Researcher: The target is an Acinetobacter protein of the "sensors of blue-light using FAD" family.

Target sequence: MKIQSSYFGLVVLQEDETLVETLHSLQNLILNFSHTNHITGVFYYANLSFYHCIEGESDVVERLLFALNKLNKLGSITHINTIDDLNESLYSEWSMRYVKKESVIFGFFKERNIFRFTPLCLSKKDQKKLVDVIATQFTIAKKKTYKRGYKVRNLIL

Starting nanobody, numbered sequentially: QVQLVESGGGLVQPGGSLRLSCAASGSISSDRLTGWYRQAPGKQRELVAHISNGDDTIYADSVKGRFTISRDNAKNTVYLQMNSLKPEDTAVYYCNEETVGSPDGDDDDLEFTESWGQGTQVTVSS

Here is the predicted structure of the unmutated complex.
Amino acid sequence: MKIQSSYFGLVVLQEDETLVETLHSLQNLILNFSHTNHITGVFYYANLSFYHCIEGESDVVERLLFALNKLNKLGSITHINTIDDLNESLYSEWSMRYVKKESVIFGFFKERNIFRFTPLCLSKKDQKKLVDVIATQFTIAKKKTYKRGYKVRNLIL
Amino acid sequence: QVQLVESGGGLVQPGGSLRLSCAASGSISSDRLTGWYRQAPGKQRELVAHISNGDDTIYADSVKGRFTISRDNAKNTVYLQMNSLKPEDTAVYYCNEETVGSPDGDDDDLEFTESWGQGTQVTVSS
Repeated sequence: MKIQSSYFGLVVLQEDETLVETLHSLQNLILNFSHTNHITGVFYYANLSFYHCIEGESDVVERLLFALNKLNKLGSITHINTIDDLNESLYSEWSMRYVKKESVIFGFFKERNIFRFTPLCLSKKDQKKLVDVIATQFTIAKKKTYKRGYKVRNLIL
Repeated sequence: QVQLVESGGGLVQPGGSLRLSCAASGSISSDRLTGWYRQAPGKQRELVAHISNGDDTIYADSVKGRFTISRDNAKNTVYLQMNSLKPEDTAVYYCNEETVGSPDGDDDDLEFTESWGQGTQVTVSS
């Protein structure tokens, strides 16, 4: 059964890892898993906070969530919604994205006099509204002929 | 691409002070986090302090009240003032610059990079 599950949470830094190392570990795990197992979705990052929407077969989504829990780089995870029997994927691929200050997503916070991406500080009602705002951005993007791809980063240690 | 050069390490007695400098060259992003990490022999590298573009600072608990991170944007340099030094502060100190964001104006793909300096030795010994 294909599902869509949505989460807010925090990116947790260990004392021996940088933010970039942490994000790279998350990206590599999810990208490799998604490619092999046909996961689509989006991971939005800013301000040590995230939104993650995961689409795929229910057993595969559960395995990804288990692998993420074992990686232990995400915390304060709040489940927002699950859509069962998903007829059509919202996302064509899995991607990791940034919440820009000029984005509609960031604007949701600015309208509430919040100047950092802090989805966990929102009321439950506003968290659900934010999920809808994010989904609308991708519905609008699908109407354009523009495609998005992954970006390879350089990590030098 | 950013290159980082640390300086200011050395040998100091317990209770002494040192100031580390991290000079950056090359392109400097407005959305960066610059910081100091340290690694003692046989231990894992650990965070010491970060400073953001907005001058928000974060310190490891072990250095709070003793160390101060600051930035001089005119010189593209970040400083770590280390006071009340202890033998436990003995380590190689590394400067790190992390860029996390989306530099392209027409998409929101996340890009993240980091650069490390070569390290400077700090030794606190009688």

Modeller: All structures and effects on binding here are predictions, not measurements.

Researcher: The first candidate changes serine 102 to aspartate and aspartate 109 to phenylalanine in CDR3. The serine rests against target Tyr98 and Lys100; the aspartate forms a salt bridge with target Arg148 and touches Lys151. What happens?

Modeller: The pair is predicted to be deleterious, so the starting design remains the template. Binder Phe109 meets target Ser95 and Tyr146, the new aspartate only grazes Lys100, and the pose shifts. Losing the salt bridge may contribute.

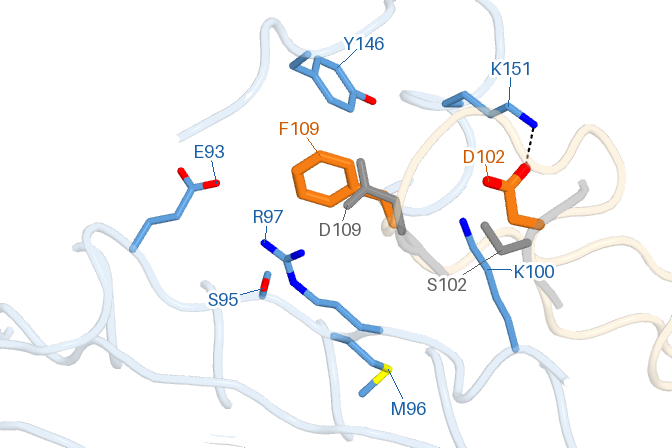
Serine 102 to aspartate and aspartate 109 to phenylalanine, with old side chains gray, new ones orange, and target residues including Ser95, Lys100 and Tyr146 blue. In every panel, a dashed line is a polar contact in that particular model; the description keeps to bonds found in a majority of the models.

Researcher: What about glycine 101 to arginine with serine 102 to glycine? Binder Gly101 just brushes target Tyr98, which the serine also contacts.

Modeller: This candidate is far inferior by the score. It cannot be placed reliably on the target, leaving no contacts to explain why.

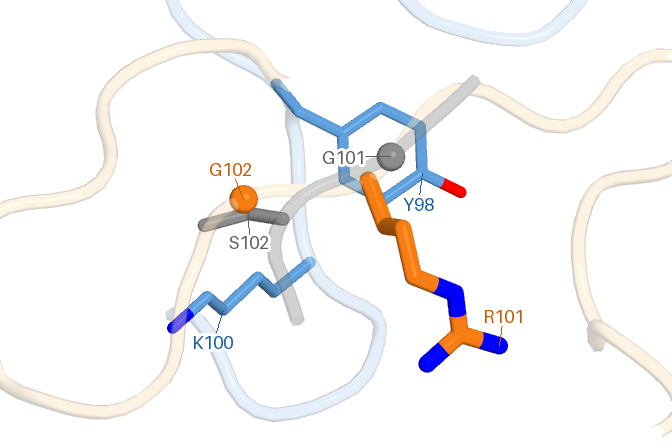
Glycine 101 to arginine and serine 102 to glycine, with target Tyr98 and Lys100.

Researcher: And glutamate 111 to tryptophan with glutamate 114 to valine? The first touches target Lys151; the second hydrogen-bonds to target Thr18 and touches Val20, near the like-charged Glu21.

Modeller: Together they are predicted to be deleterious. The tryptophan lies against target Arg153, and the valine keeps only Val20. Binder Arg45 also loses its hydrogen bond to target Asp16. The lost bonds may outweigh any relief of repulsion.

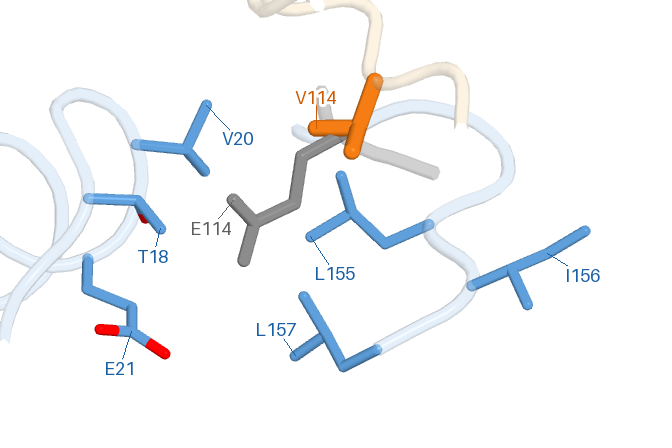
Glutamate 114 to valine, with target Thr18, Val20 and Glu21.

Researcher: How does aspartate 31 to glutamate fare? This CDR1 residue has no consistent target contact.

Modeller: It is predicted to be beneficial and enters the template. Binder Glu31 lies against target Tyr45 and Tyr98, hydrogen-bonding to Tyr45 and the Asn47 backbone. The extra methylene probably brings the carboxylate within reach.

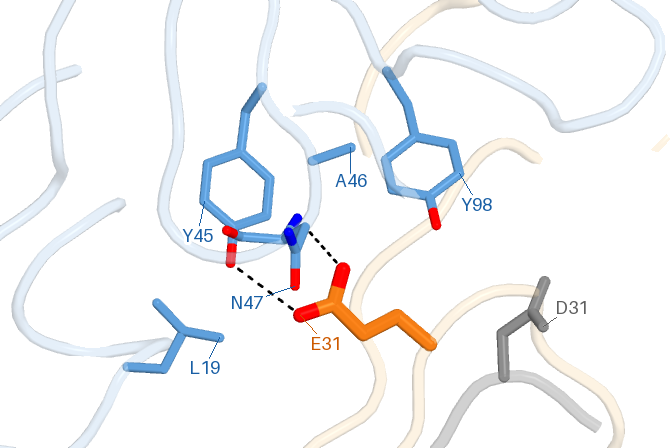
Aspartate 31 to glutamate, with target Tyr45, Asn47 and Tyr98.

Researcher: What of valine 100 to methionine? This CDR3 valine nestles among target Leu19, Leu23, Tyr45 and Tyr98.

Modeller: The change is predicted to be strongly deleterious. No dependable pose emerges, though a longer side chain plausibly overfills this hydrophobic site.

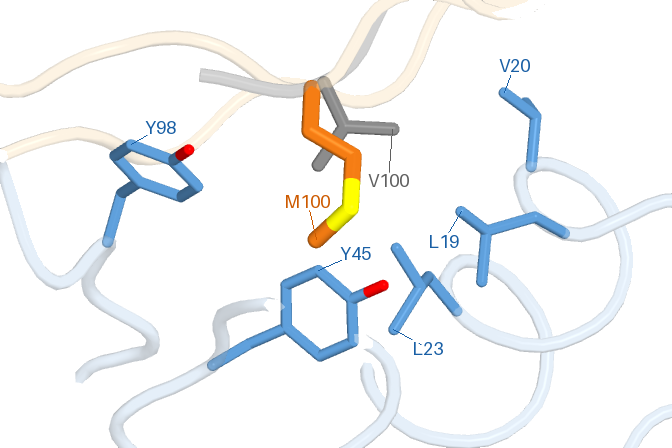
Valine 100 to methionine, laid onto the earlier design's pose, with target Leu19, Leu23, Tyr45 and Tyr98.

Researcher: Take leucine 110 to isoleucine with phenylalanine 112 to leucine. The leucine touches target Tyr45, Met96, Arg97 and Tyr98, sharing a backbone hydrogen bond with Met96. The phenylalanine covers target Val20, Leu23, His24 and Gln27.

Modeller: Superior by the score, this candidate becomes the template. Binder Ile110 retains everything but target Tyr98, and binder Leu112 everything but target Gln27. They may fit the strand and helix more comfortably, but neither can be credited alone.

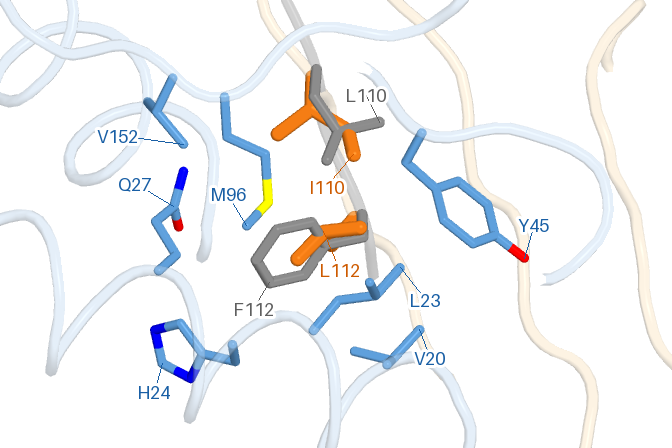
Leucine 110 to isoleucine and phenylalanine 112 to leucine, with target Val20, Leu23, His24, Tyr45 and Met96.

Researcher: And aspartate 56 to glutamate, where CDR2 forms a salt bridge with target Arg116?

Modeller: That is predicted to be neutral, so the template keeps aspartate. The bridge persists, suggesting either length can deliver the charge.

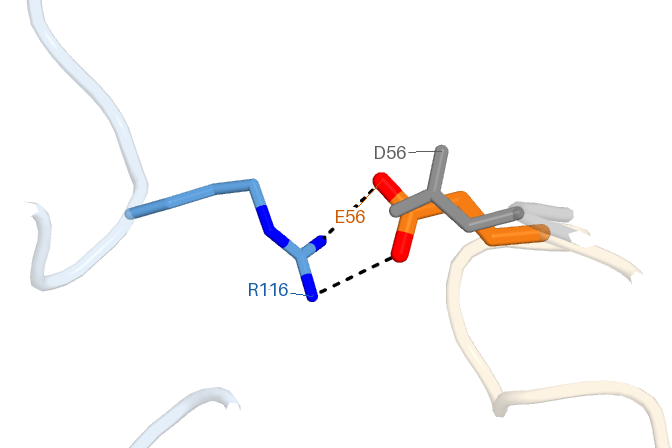
Aspartate 56 to glutamate, with target Arg116.

Researcher: What does asparagine 96 to glutamate do? This residue, at the base of CDR3, skims target Thr18.

Modeller: By the score, it is far inferior. The glutamate makes fuller contact with target Thr18, which does not explain the result. Partly burying a charge could be the cost.

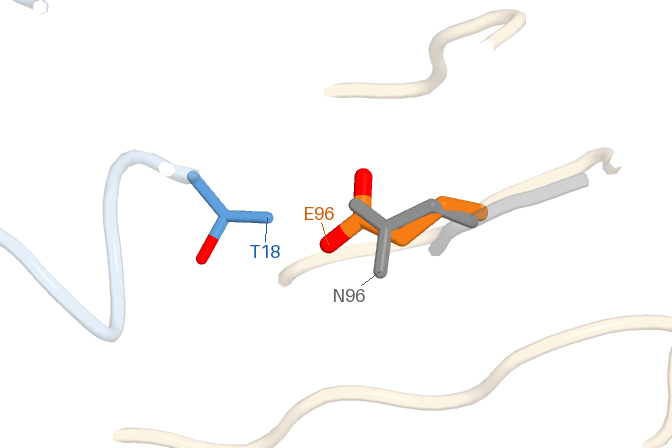
Asparagine 96 to glutamate, with target Thr18.

Researcher: Consider aspartate 108 to leucine. The aspartate hydrogen-bonds to target Tyr44, forms a salt bridge with Arg97 and pairs its backbone with that of Tyr98.

Modeller: Leucine is predicted to be deleterious. It only brushes target Arg97 and Tyr146, and those bonds disappear. This polar site likely has little use for a hydrocarbon.

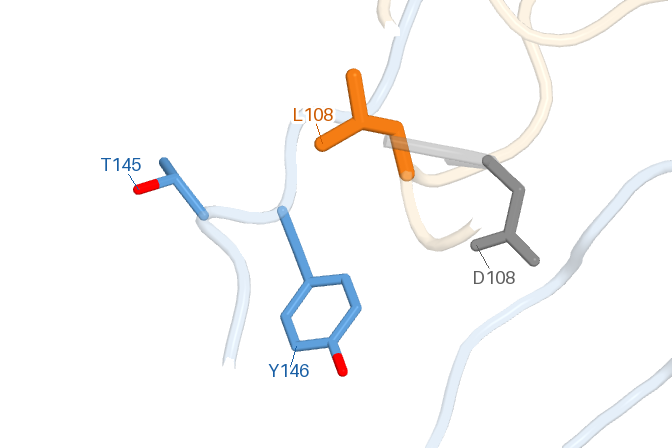
Aspartate 108 to leucine, with the old binder laid onto the new pose beside target Thr145 and Tyr146.

Researcher: How about serine 102 to glycine with aspartate 107 to glutamine? The serine now only grazes target Tyr98 and Lys100, while the aspartate's backbone hydrogen-bonds to that lysine.

Modeller: The candidate is inferior by the score. Both positions keep their contacts, but binder Glu31 loses target Tyr45 and Asn47, so the cost may be indirect.

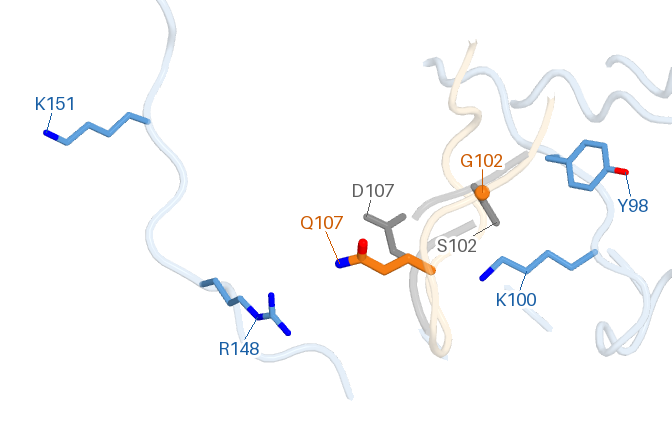
Serine 102 to glycine and aspartate 107 to glutamine, with target Tyr98 and Lys100.

Researcher: And aspartate 106 to histidine with isoleucine 110 to threonine? The aspartate hardly reaches target Lys100; the isoleucine sits against target Tyr45, Met96 and Arg97.

Modeller: These are predicted to be strongly deleterious. The histidine finds no lasting partner. The threonine touches target Met96, Arg97 and Tyr98 but loses Tyr45 and the backbone bond to Met96. Its polarity may suit this patch poorly, though its effect is not isolated.

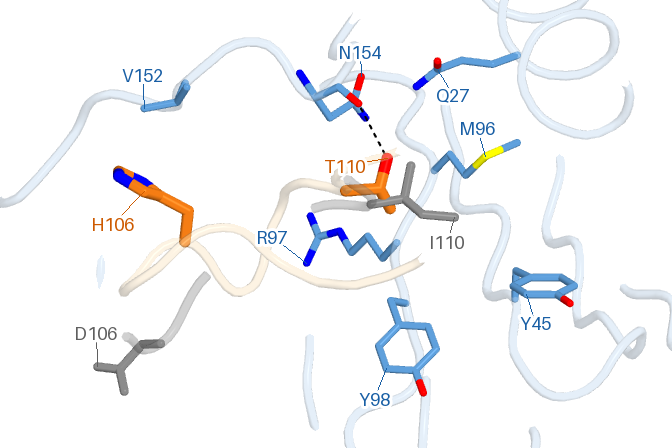
Aspartate 106 to histidine and isoleucine 110 to threonine, with target Tyr45, Met96, Arg97 and Tyr98.

Researcher: What comes of serine 102 to lysine, given the serine's faint contact with target Tyr98 and Lys100?

Modeller: It is inferior to the template by the score. The new lysine makes no stable contact, and binder Ile110 loses target Tyr45. Added bulk or charge near target Lys100 may disturb the loop.

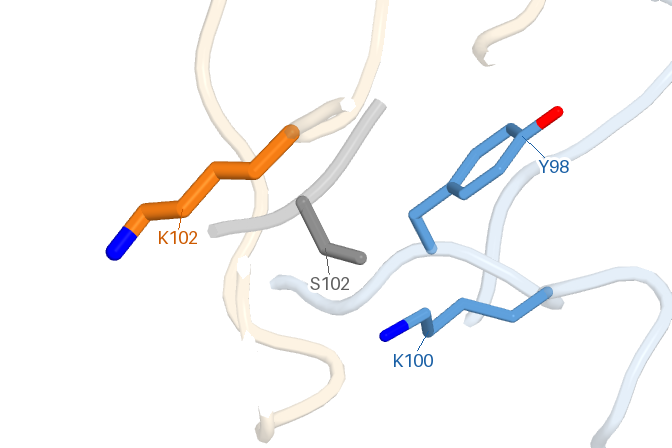
Serine 102 to lysine, with target Tyr98 and Lys100.

Researcher: And glycine 105 to leucine? The glycine's backbone hydrogen-bonds to target Lys100.

Modeller: The predicted effect is neutral, and the template stands. Leucine only skims target Lys100, but the backbone of binder Asp104 now bonds to it, perhaps compensating.

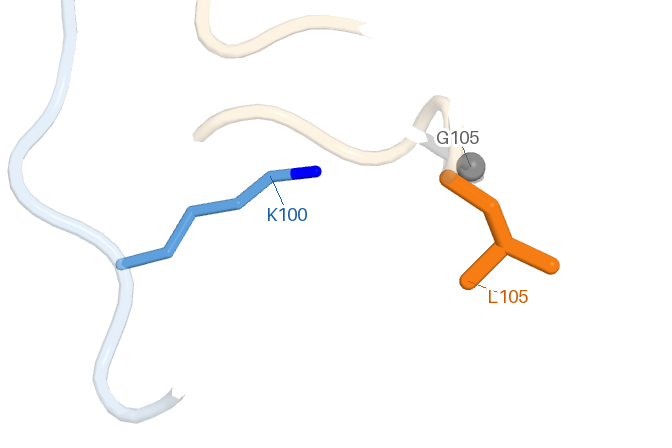
Glycine 105 to leucine, with target Lys100.

Researcher: What about serine 102 to tryptophan, again starting from light contact with target Tyr98 and Lys100?

Modeller: Tryptophan is predicted to be strongly deleterious. It settles on no target residue, and binder Glu31 loses target Tyr45 and Asn47. Every candidate replacing this serine, even with glycine, falls behind, suggesting it supports the loop's shape.

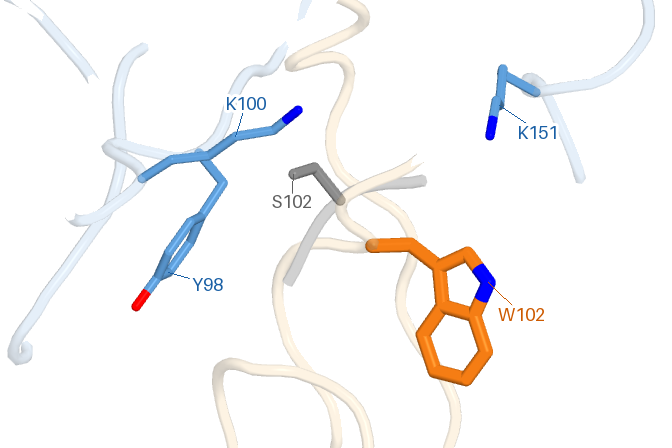
Serine 102 to tryptophan, with target Tyr98, Lys100 and Lys151.

Researcher: Take aspartate 106 to asparagine with aspartate 108 to glutamate. The first grazes target Lys100; the second bonds to target Tyr44, Arg97 and Tyr98.

Modeller: By the score, the pair is inferior. The asparagine still grazes target Lys100, but the glutamate merely rests against Arg97. Binder Glu31 again loses target Tyr45 and Asn47. Length, as well as charge, may matter at binder position 108.

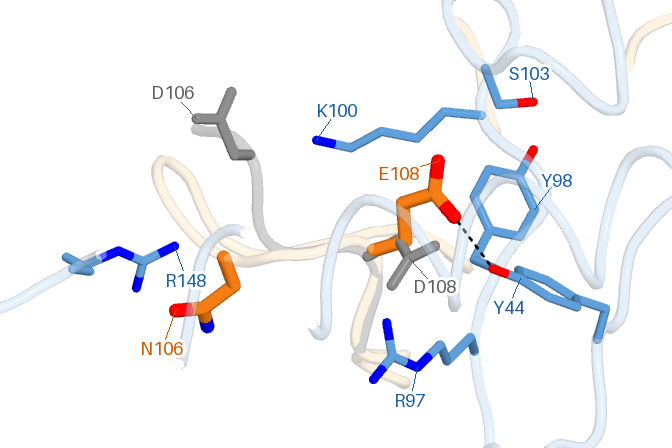
Aspartate 106 to asparagine and aspartate 108 to glutamate, with target Tyr44, Arg97, Tyr98 and Lys100.

Researcher: How does leucine 112 to isoleucine fare? The leucine lies along target Val20, Leu23 and His24.

Modeller: It is far inferior by the score. Isoleucine keeps target Val20 and Leu23 but loses His24, and hydrogen bonds elsewhere disappear. Branching next to the backbone, which neither leucine nor phenylalanine has, may fit badly against this helix.

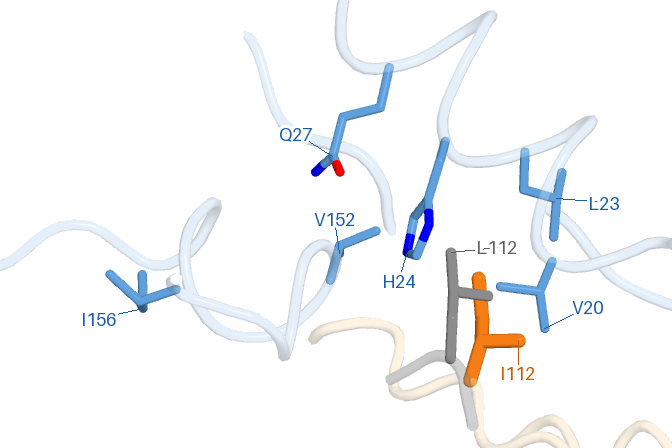
Leucine 112 to isoleucine, with target Val20, Leu23 and His24.

Researcher: And serine 30 to aspartate in CDR1? The serine makes glancing contact with target Tyr98.

Modeller: This change is predicted to be beneficial and joins the template. Binder Asp30 rests against target Tyr98, and binder Glu31 now hydrogen-bonds to that tyrosine through its side chain instead of its backbone. These gains apparently outweigh binder Asp108 losing its salt bridge with target Arg97.

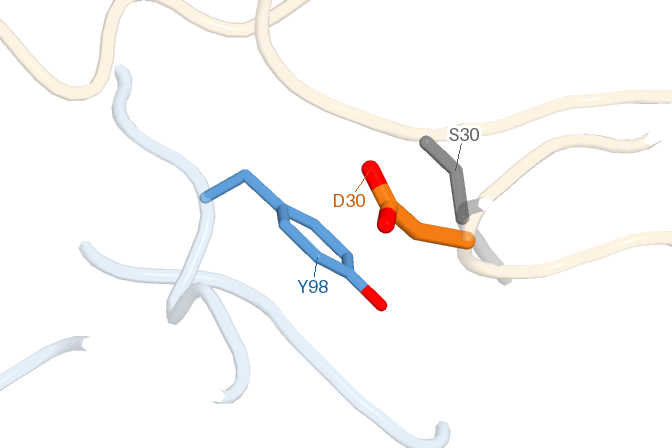
Serine 30 to aspartate, with target Tyr98.

Researcher: Which design is best overall?

Modeller: The one combining serine 30 to aspartate, aspartate 31 to glutamate, leucine 110 to isoleucine and phenylalanine 112 to leucine. It is far superior to the start by the score, with a confidently predicted interface.

Its sequence: QVQLVESGGGLVQPGGSLRLSCAASGSISDERLTGWYRQAPGKQRELVAHISNGDDTIYADSVKGRFTISRDNAKNTVYLQMNSLKPEDTAVYYCNEETVGSPDGDDDDIELTESWGQGTQVTVSS

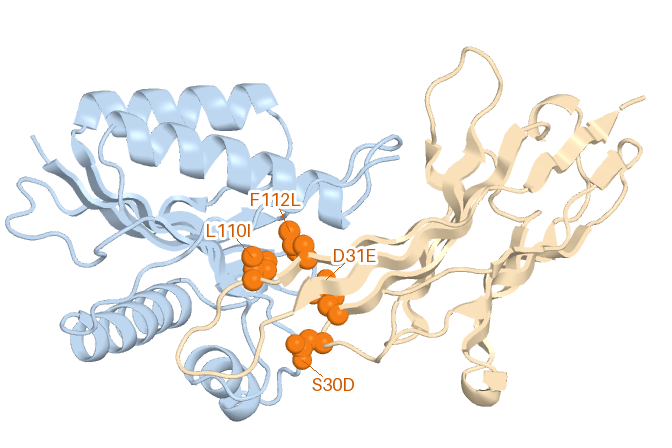
The whole final complex, with the target pale blue, the binder pale orange and side chains that differ from the start as orange spheres.

Researcher: So what does this target want from a binder?

Modeller: The predictions favor precisely shaped hydrophobic side chains in CDR3: binder Val100, Ile110 and Leu112, covering the target's Leu19 to His24 helix and the strands bearing Tyr45 and Met96. Around them, they favor acids of suitable reach: binder Asp30 and Glu31 at target Tyr98 and Tyr45, and binder Asp108 at target Tyr44. Either acid serves at binder position 56, facing target Arg116.

Binder Glu98 and framework residues Tyr37, Arg45, Leu47 and Trp116 also engage the target's Glu15 to Glu21 stretch in the model, though no change tests them.

The predictions argue against methionine at binder position 100, isoleucine at 112, glutamate at 96 and replacing Ser102 or Asp108. Threonine at 110 is suspect too, though it appears only in a pair. Even at positions with little target contact, they favor side chains that leave the neighboring contacts undisturbed.